# Shaping a minibinder for ribosomal protein bS6

The binder covers a sheet of strands and a neighbouring loop on small ribosomal subunit protein bS6 from Thermotogae, a surface that mixes hydrophobic and charged side chains. It has 93 residues and meets the target mainly through helices 3 and 5.

Target sequence: MSEKRIYETMFIVSPELPDEAREAIAEKVKRYIEERVEGTIEQFDRWGMRKLAYRVRKGFTEGDYTVVLFRADPEKVNSLERLYNITPEIFRWQTFRREDLEKEEKKARKKAAEAVVTEVIETPQAEEQNEKSGVSSEISQKTTTEPSVEE

Starting binder: GERLKRIILKFIDRFKKYLKPEDVKELKKLVRSMKDYKSEMRAYRKIADVFGNVPDPEPVAKALFEFFKKHGKYLGRLYYILAMQFGLPLNNQ

Predicted complex (target, then binder):
Amino acid sequence: MSEKRIYETMFIVSPELPDEAREAIAEKVKRYIEERVEGTIEQFDRWGMRKLAYRVRKGFTEGDYTVVLFRADPEKVNSLERLYNITPEIFRWQTFRREDLEKEEKKARKKAAEAVVTEVIETPQAEEQNEKSGVSSEISQKTTTEPSVEE
Amino acid sequence: GERLKRIILKFIDRFKKYLKPEDVKELKKLVRSMKDYKSEMRAYRKIADVFGNVPDPEPVAKALFEFFKKHGKYLGRLYYILAMQFGLPLNNQ
């Protein structure tokens, strides 16, 4: 029905918690993505405790980073912000769509589809050629379009 | 791809005066080696480590904000990583 999109979410957990509690928070987000967002986790990367610039949160000089790459329906991804808003141990977060990865995947599917079409064309090409109006096919080359108006 | 690498390398060169030379060398090595999600993540993770340890973060934050205001649409993920770390404005969309 709707095509899933690729998202990456980054969040920072309070350095005031012990290691086990920070891990539990990151796992809570992972489970929420799987169960309530109905997303598929592609990568779950605990970056761990890292220094922060002092302006991020008064009094904190570090925080525990986690980055998650996942696929999900765009209509469901908004609920992740709801989890963040009610999880005070997570004090900074950002979720964004990885359109660059989607474009790479689309290109790979297009290449694979073209390979299949080439294979199909070699086998049943005769049927499609029946309606080829040949005439219009090559004009496109003419385009000595604008050679060098730009660079 | 290769365009992203060139842009990130230029970013590193623009900010090298705030960084230790050995860190600049390692960052460039990691960026040049990017080929997949894991190697990309390794580079971004190191960028975050190096920038998180600058001795005087305020001029760096100002310079980052000005740099990304000019170049941000080409470097969105790099911006988000550093904005998370330096308290720069976040775009939740």

Every structure and binding effect here is computed, and none is measured. Each round alters the parent sequence, meaning the best design so far.

## The sheet and its margins

Binder M41 rests on target W47 and V67, and binder M84 on target M10, I12, R92 and W93. Does M41->F/M84->V make binding tighter, looser or the same?

Looser, by prediction, so the parent sequence stays. F41 adds contact with target E8 and D45, but V84 keeps only I12 and R92 and loses a backbone hydrogen bond. Valine may be too short for this patch, though either change could be responsible.

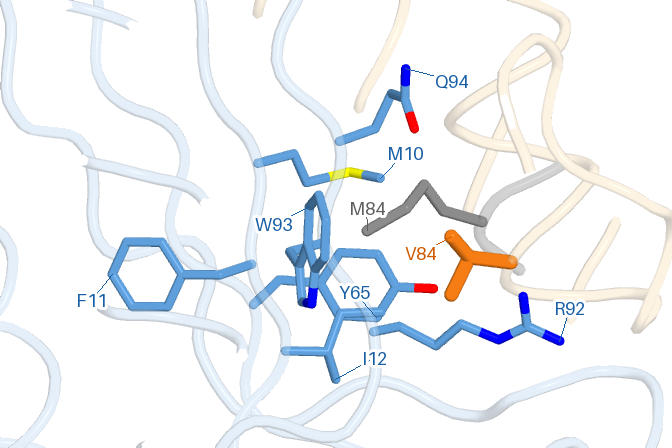
M84->V, with the old side chain gray, the new one orange, and target residues including M10, I12, R92 and W93 blue. Dashes in these pictures mark polar contacts in a single prediction; a bond that most other predictions lack is treated as absent in the text.

In helix 4, binder E58 hydrogen-bonds to target Y54, while binder loop residue N92 grazes target Q94 and T95. Is binding impaired by E58->T/N92->H?

No, predicted binding is about preserved, and the pair is not adopted. Neither new residue holds a lasting contact, which suggests the bond to Y54 is dispensable.

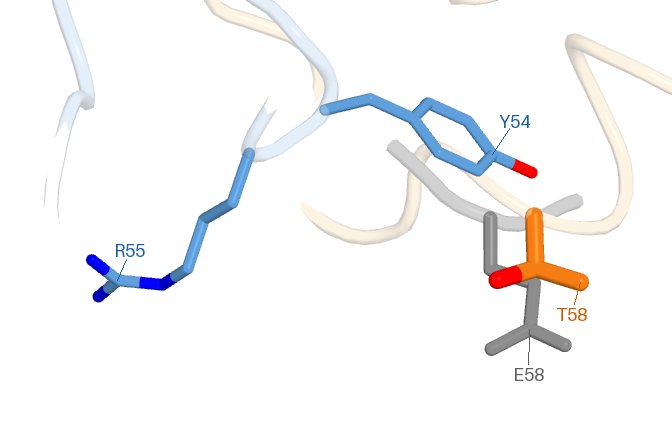
E58->T beside target Y54 and R55.

What would you expect from M41->Q/P57->K, which replaces the methionine on target W47 and V67 and a helix 4 proline on target Y54?

Expect much stronger binding; this becomes the parent sequence. Q41 stays on W47 and hydrogen-bonds to target D45, K57 lies against target L52 and A53, and binder N53 gains a hydrogen bond to target K51. Both the polar match and the new hold on the loop may help.

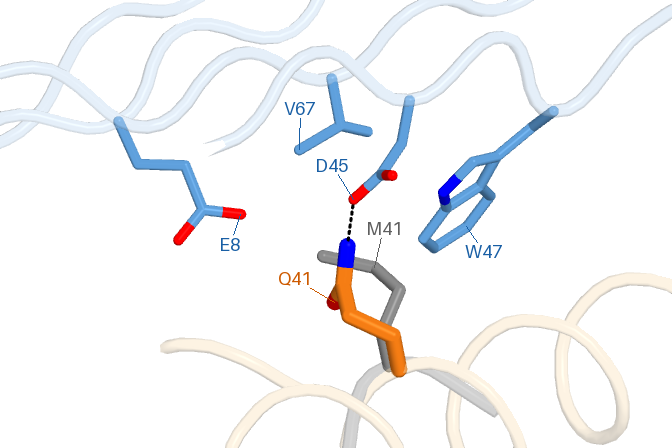
M41->Q among target E8, D45, W47 and V67.

Binder Q41 now meets target D45 and W47, and binder loop residue L90 leans on target R92 and Q94. What is the verdict on Q41->T/L90->I?

Tighter in the model, and both changes carry forward. T41 keeps only W47 and I90 only Q94, while binder Y37 gains contact with target E8. Compact, branched side chains may fit more easily, but the contacts do not clearly explain the gain.

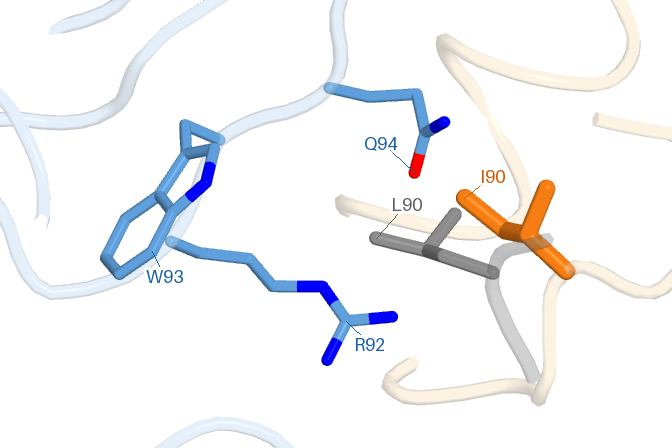
L90->I beside target R92, W93 and Q94.

Binder T41 sits on target W47, and binder loop residue G87 skims target R55, V56 and R92. Does T41->W/G87->Y impair binding?

Yes, predicted binding suffers badly, and the pair is dropped. The variant cannot be placed reliably on the target, so its contacts are unknown. Crowding by one or both large rings is a plausible cause.

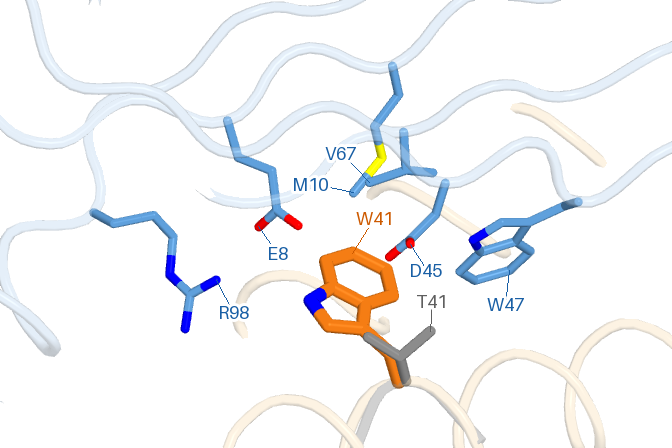
T41->W, with the variant laid onto the earlier pose, near target D45, W47 and V67.

With binder T41 on target W47 and binder I90 on target Q94, what should follow from restoring the starting residues through T41->M/I90->L?

Much weaker binding is expected, so the parent sequence stands. The binder shifts: M41 still touches W47, but L90 hardly reaches the target, and binder Y37 no longer rests on target E8. This fits a preference for a compact residue at 41, although position 90 may share the blame.

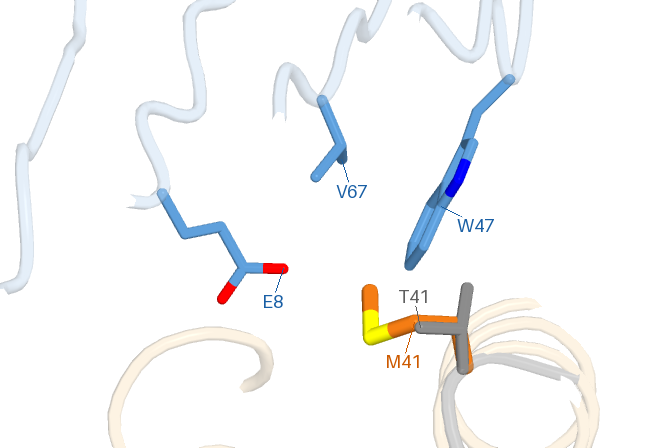
T41->M near target E8, W47 and V67, with the old binder laid onto the new pose.

## The hydrophobic patch and the target loop

Binder R45 touches target W47 and lies near the like-charged target R50, while binder M84 covers target M10, I12 and R92 through Q94. Is binding tighter, looser or the same with R45->D/M84->F?

Far looser, as computed, and neither change is kept. D45 forms a salt bridge with R50 and F84 covers the same patch, but the binder moves, losing a salt bridge to target R55 and the contact of binder Y80 with M10. The rigid ring may fit poorly, or the arginine may matter despite its charge.

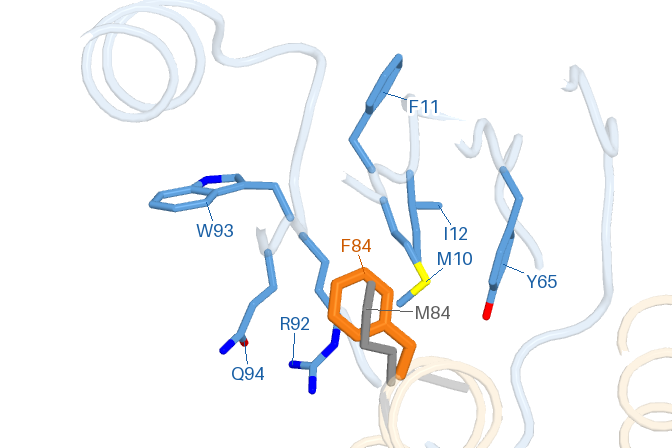
M84->F near target M10, I12, R92 and W93, with the old binder laid onto the new pose.

In helix 5, I81 contacts target M10 and W47, one turn from M84 on its hydrophobic patch. Is binding harmed by I81->M/M84->F?

Yes, severely in the prediction, so the parent sequence remains. Both positions keep their packing partners, and F84 adds target Y65 but loses the backbone hydrogen bond to target R92. Two large losses now share F84, hinting that this site suits a flexible chain, though neither round isolates it.

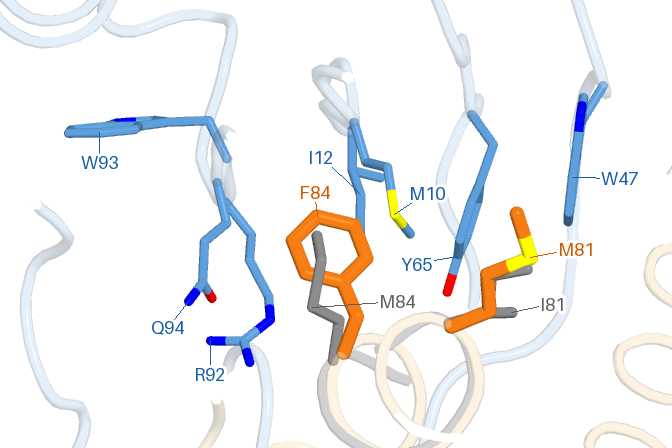
I81->M/M84->F near target M10, W47, Y65 and R92, with the old binder laid onto the new pose.

Binder K29 has no stable target contact, Y44 brushes target W47, and M84 fills its patch. Binder Q85 touches target L52 and hydrogen-bonds with K51, A53 and Y65. What would you expect of K29->A/Y44->F/M84->L/Q85->N?

Expect weaker binding; the set is discarded. The pose shifts, L84 loses target I12 and Q94, and N85 bonds with target A53 and Y54 but no longer K51 or Y65. A29 and F44 gain no contacts, so shorter reach at 84 and 85 is a likely explanation.

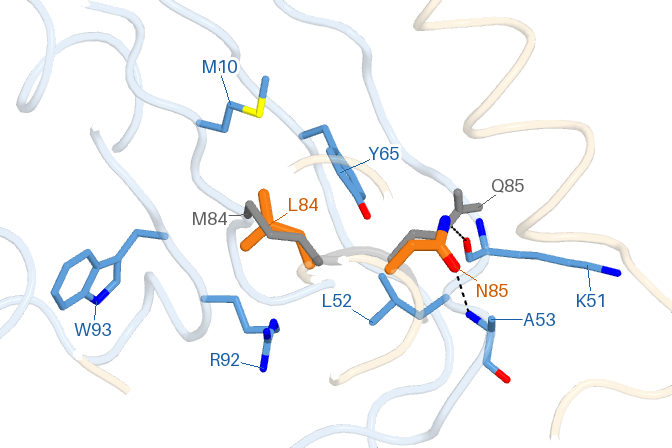
M84->L/Q85->N among target M10, K51, L52, A53 and R92.

Binder D49 forms a salt bridge with target R50, and binder A83 just reaches target R92. Does D49->G/A83->Y tighten binding, loosen it or leave it alone?

It loosens greatly in the model, and the pair is left behind. G49 loses the bridge, Y83 makes little contact despite its size, and the binder shifts. The missing charge pair probably matters, and glycine may also destabilize helix 3.

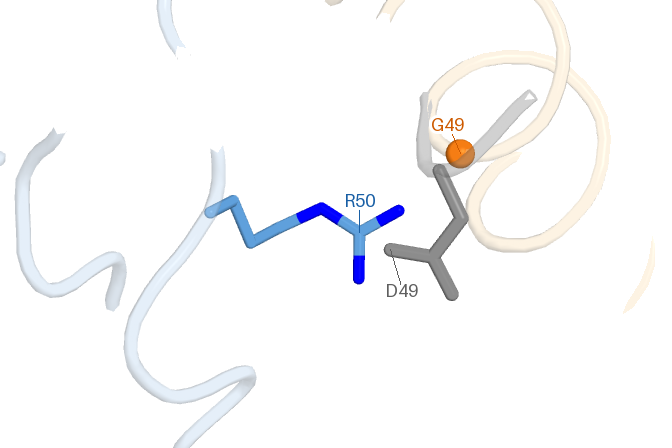
D49->G beside target R50.

## The polar rim of the sheet

Binder A48 lightly touches target W47 and R50, while F65 and K73 in helix 4 have no steady partners. Binder R77 rests on target F96 and pairs with target E8, close to target R98. Is binding impaired by A48->Q/F65->E/K73->G/R77->S?

Not at all; predicted binding is enhanced, and all four changes enter the parent sequence. Q48 lies against target W47, R50 and Y65, hydrogen-bonding to the last two. S77 keeps F96 and hydrogen-bonds to both E8 and R98. Binder E65 and G73 stay out of contact, so the gain probably reflects the new bonds and relief of repulsion between arginines.

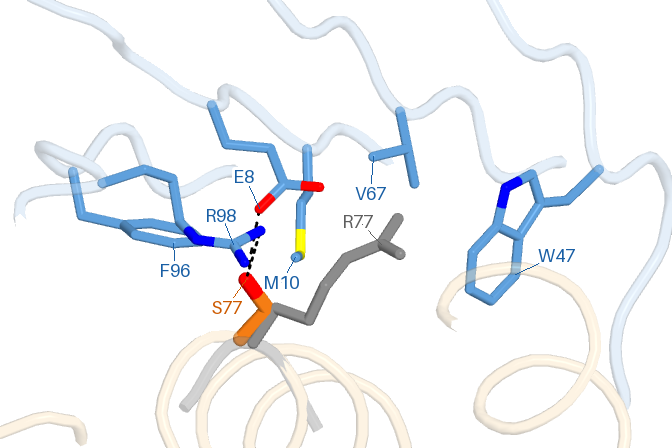
R77->S near target E8, F96 and R98.

Binder Q48 now bonds to target R50 and Y65, and binder S77 to target E8 and R98. What should happen on reversing just these, with Q48->A/S77->R?

Weaker binding is expected, and the reversal is not kept. A48 loses its hydrogen bonds, and R77 regains the salt bridge to E8 along with its position near the positive R98. This supports the value of Q48 and S77 as a pair, without separating them.

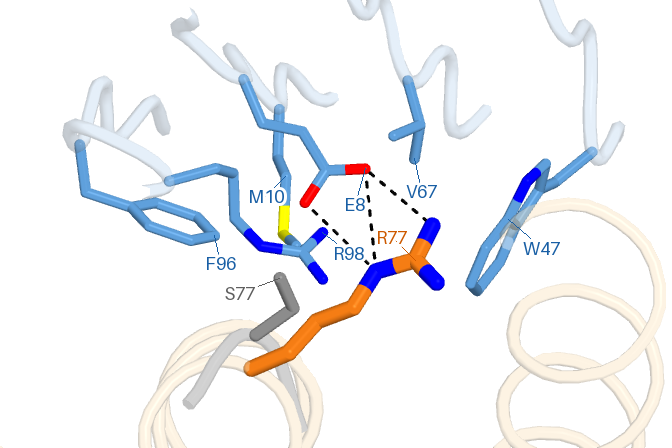
S77->R near target E8, F96 and R98.

Binder Y80 lies on target M10, Q94 and F96, a turn from S77 and its bonds to target E8 and R98. What is your verdict on S77->R/Y80->F?

Looser, by prediction, leaving the parent sequence in place. Both new side chains touch more of the sheet, yet R77 again approaches R98, and binder Q48 stops packing against target W47 and R50. Repulsion and the disturbed glutamine may outweigh the wider contact.

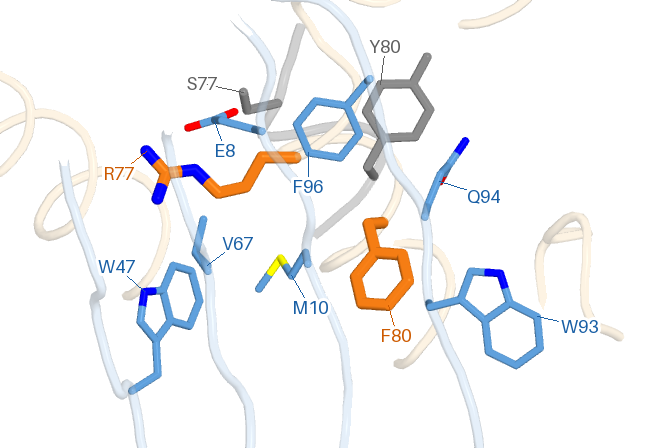
S77->R/Y80->F among target E8, M10, W93, Q94 and F96.

Binder S77 links target E8 and R98, while binder I81 touches target M10 and W47 and bonds through its backbone to target Y65. Does binding suffer with S77->E/I81->L?

Yes, modelled binding falls sharply, and the pair is dropped. E77 forms a salt bridge with R98 but has no bond to E8, and L81 touches Y65 without the hydrogen bond. With opposite target charges nearby, either charge at 77 may attract one and repel the other. Leucine's different branching could also contribute.

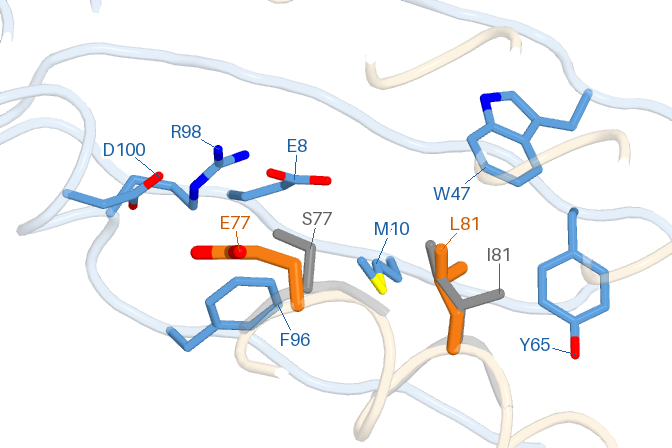
S77->E/I81->L among target E8, M10, W47, Y65 and R98.

## Helix 1 and the helix 3 face

Binder E2 and R3, in helix 1, make no lasting contact with the target. What would you expect from E2->K/R3->D?

Expect roughly unchanged binding, and the parent sequence is retained. K2 and D3 find no steady partners either, which is probably why reversing their charges matters little.

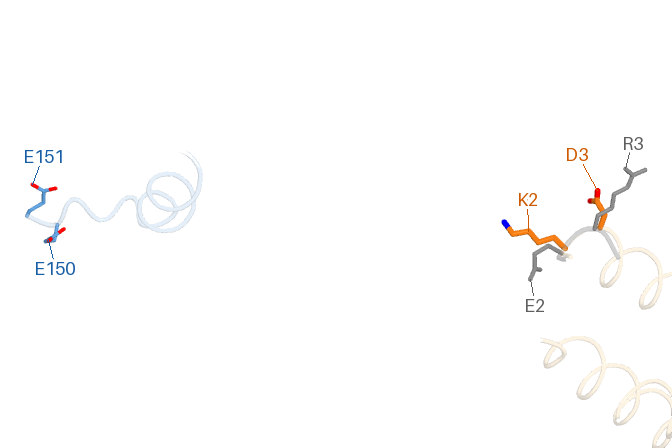
E2->K/R3->D with target E150 and E151.

Along helix 3, Y44 grazes target W47, K46 has no steady partner, Q48 bonds to target R50 and Y65, and G52 skims target K51. Is binding tighter, looser or the same after Y44->F/K46->R/Q48->A/G52->A?

Looser, as computed, so these changes are set aside. F44 and R46 add no contacts, and A52 settles against K51, but A48 keeps only a slight touch on W47. Losing the glutamine's bonds is the likeliest cause, consistent with the earlier round that returns alanine to this position.

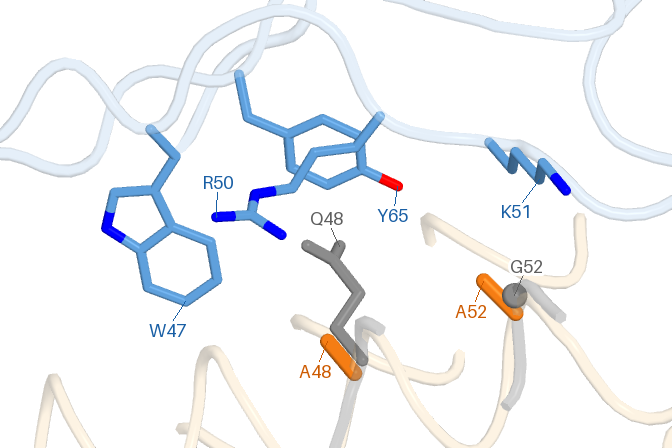
Q48->A/G52->A beside target W47, R50, K51 and Y65.

## The whole interface

The best design comes from round 11 and carries M41->T/A48->Q/P57->K/F65->E/K73->G/R77->S/L90->I. It is predicted to bind far better than the start, with a confidently modelled interface.

Final binder: GERLKRIILKFIDRFKKYLKPEDVKELKKLVRSMKDYKSETRAYRKIQDVFGNVPDKEPVAKALEEFFKKHGGYLGSLYYILAMQFGLPINNQ

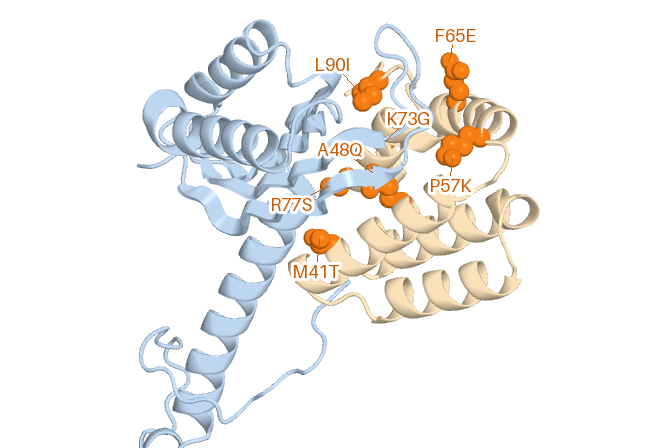
The final complex, with the target pale blue, the binder pale orange and side chains that differ from the start as orange spheres.

What does this target want from a binder? The predictions favor a hydrophobic face on helix 5, with Y80, I81 and a flexible M84 gathered over target M10, and nearby I90 on target Q94. Binder Q85 and K57 hold the target loop around L52 and A53.

Around that core, they favor well-placed polar groups: a compact threonine at 41 against target W47, a glutamine at 48 reaching target R50 and Y65, and a small, neutral serine at 77 bonding to target E8 and R98. Binder D49 supplies an acid for target R50. Binder Y37 and E40 also meet target E8 and R98, respectively, but are never varied.

They disfavor bulk at 41, charge at 77, alanine at 48, glycine at 49, methionine or leucine at 81, and valine, leucine or phenylalanine at 84. Because every round combines changes, each preference is an inference. An extra contact or salt bridge often fails to improve predicted binding when the surrounding fit is disturbed.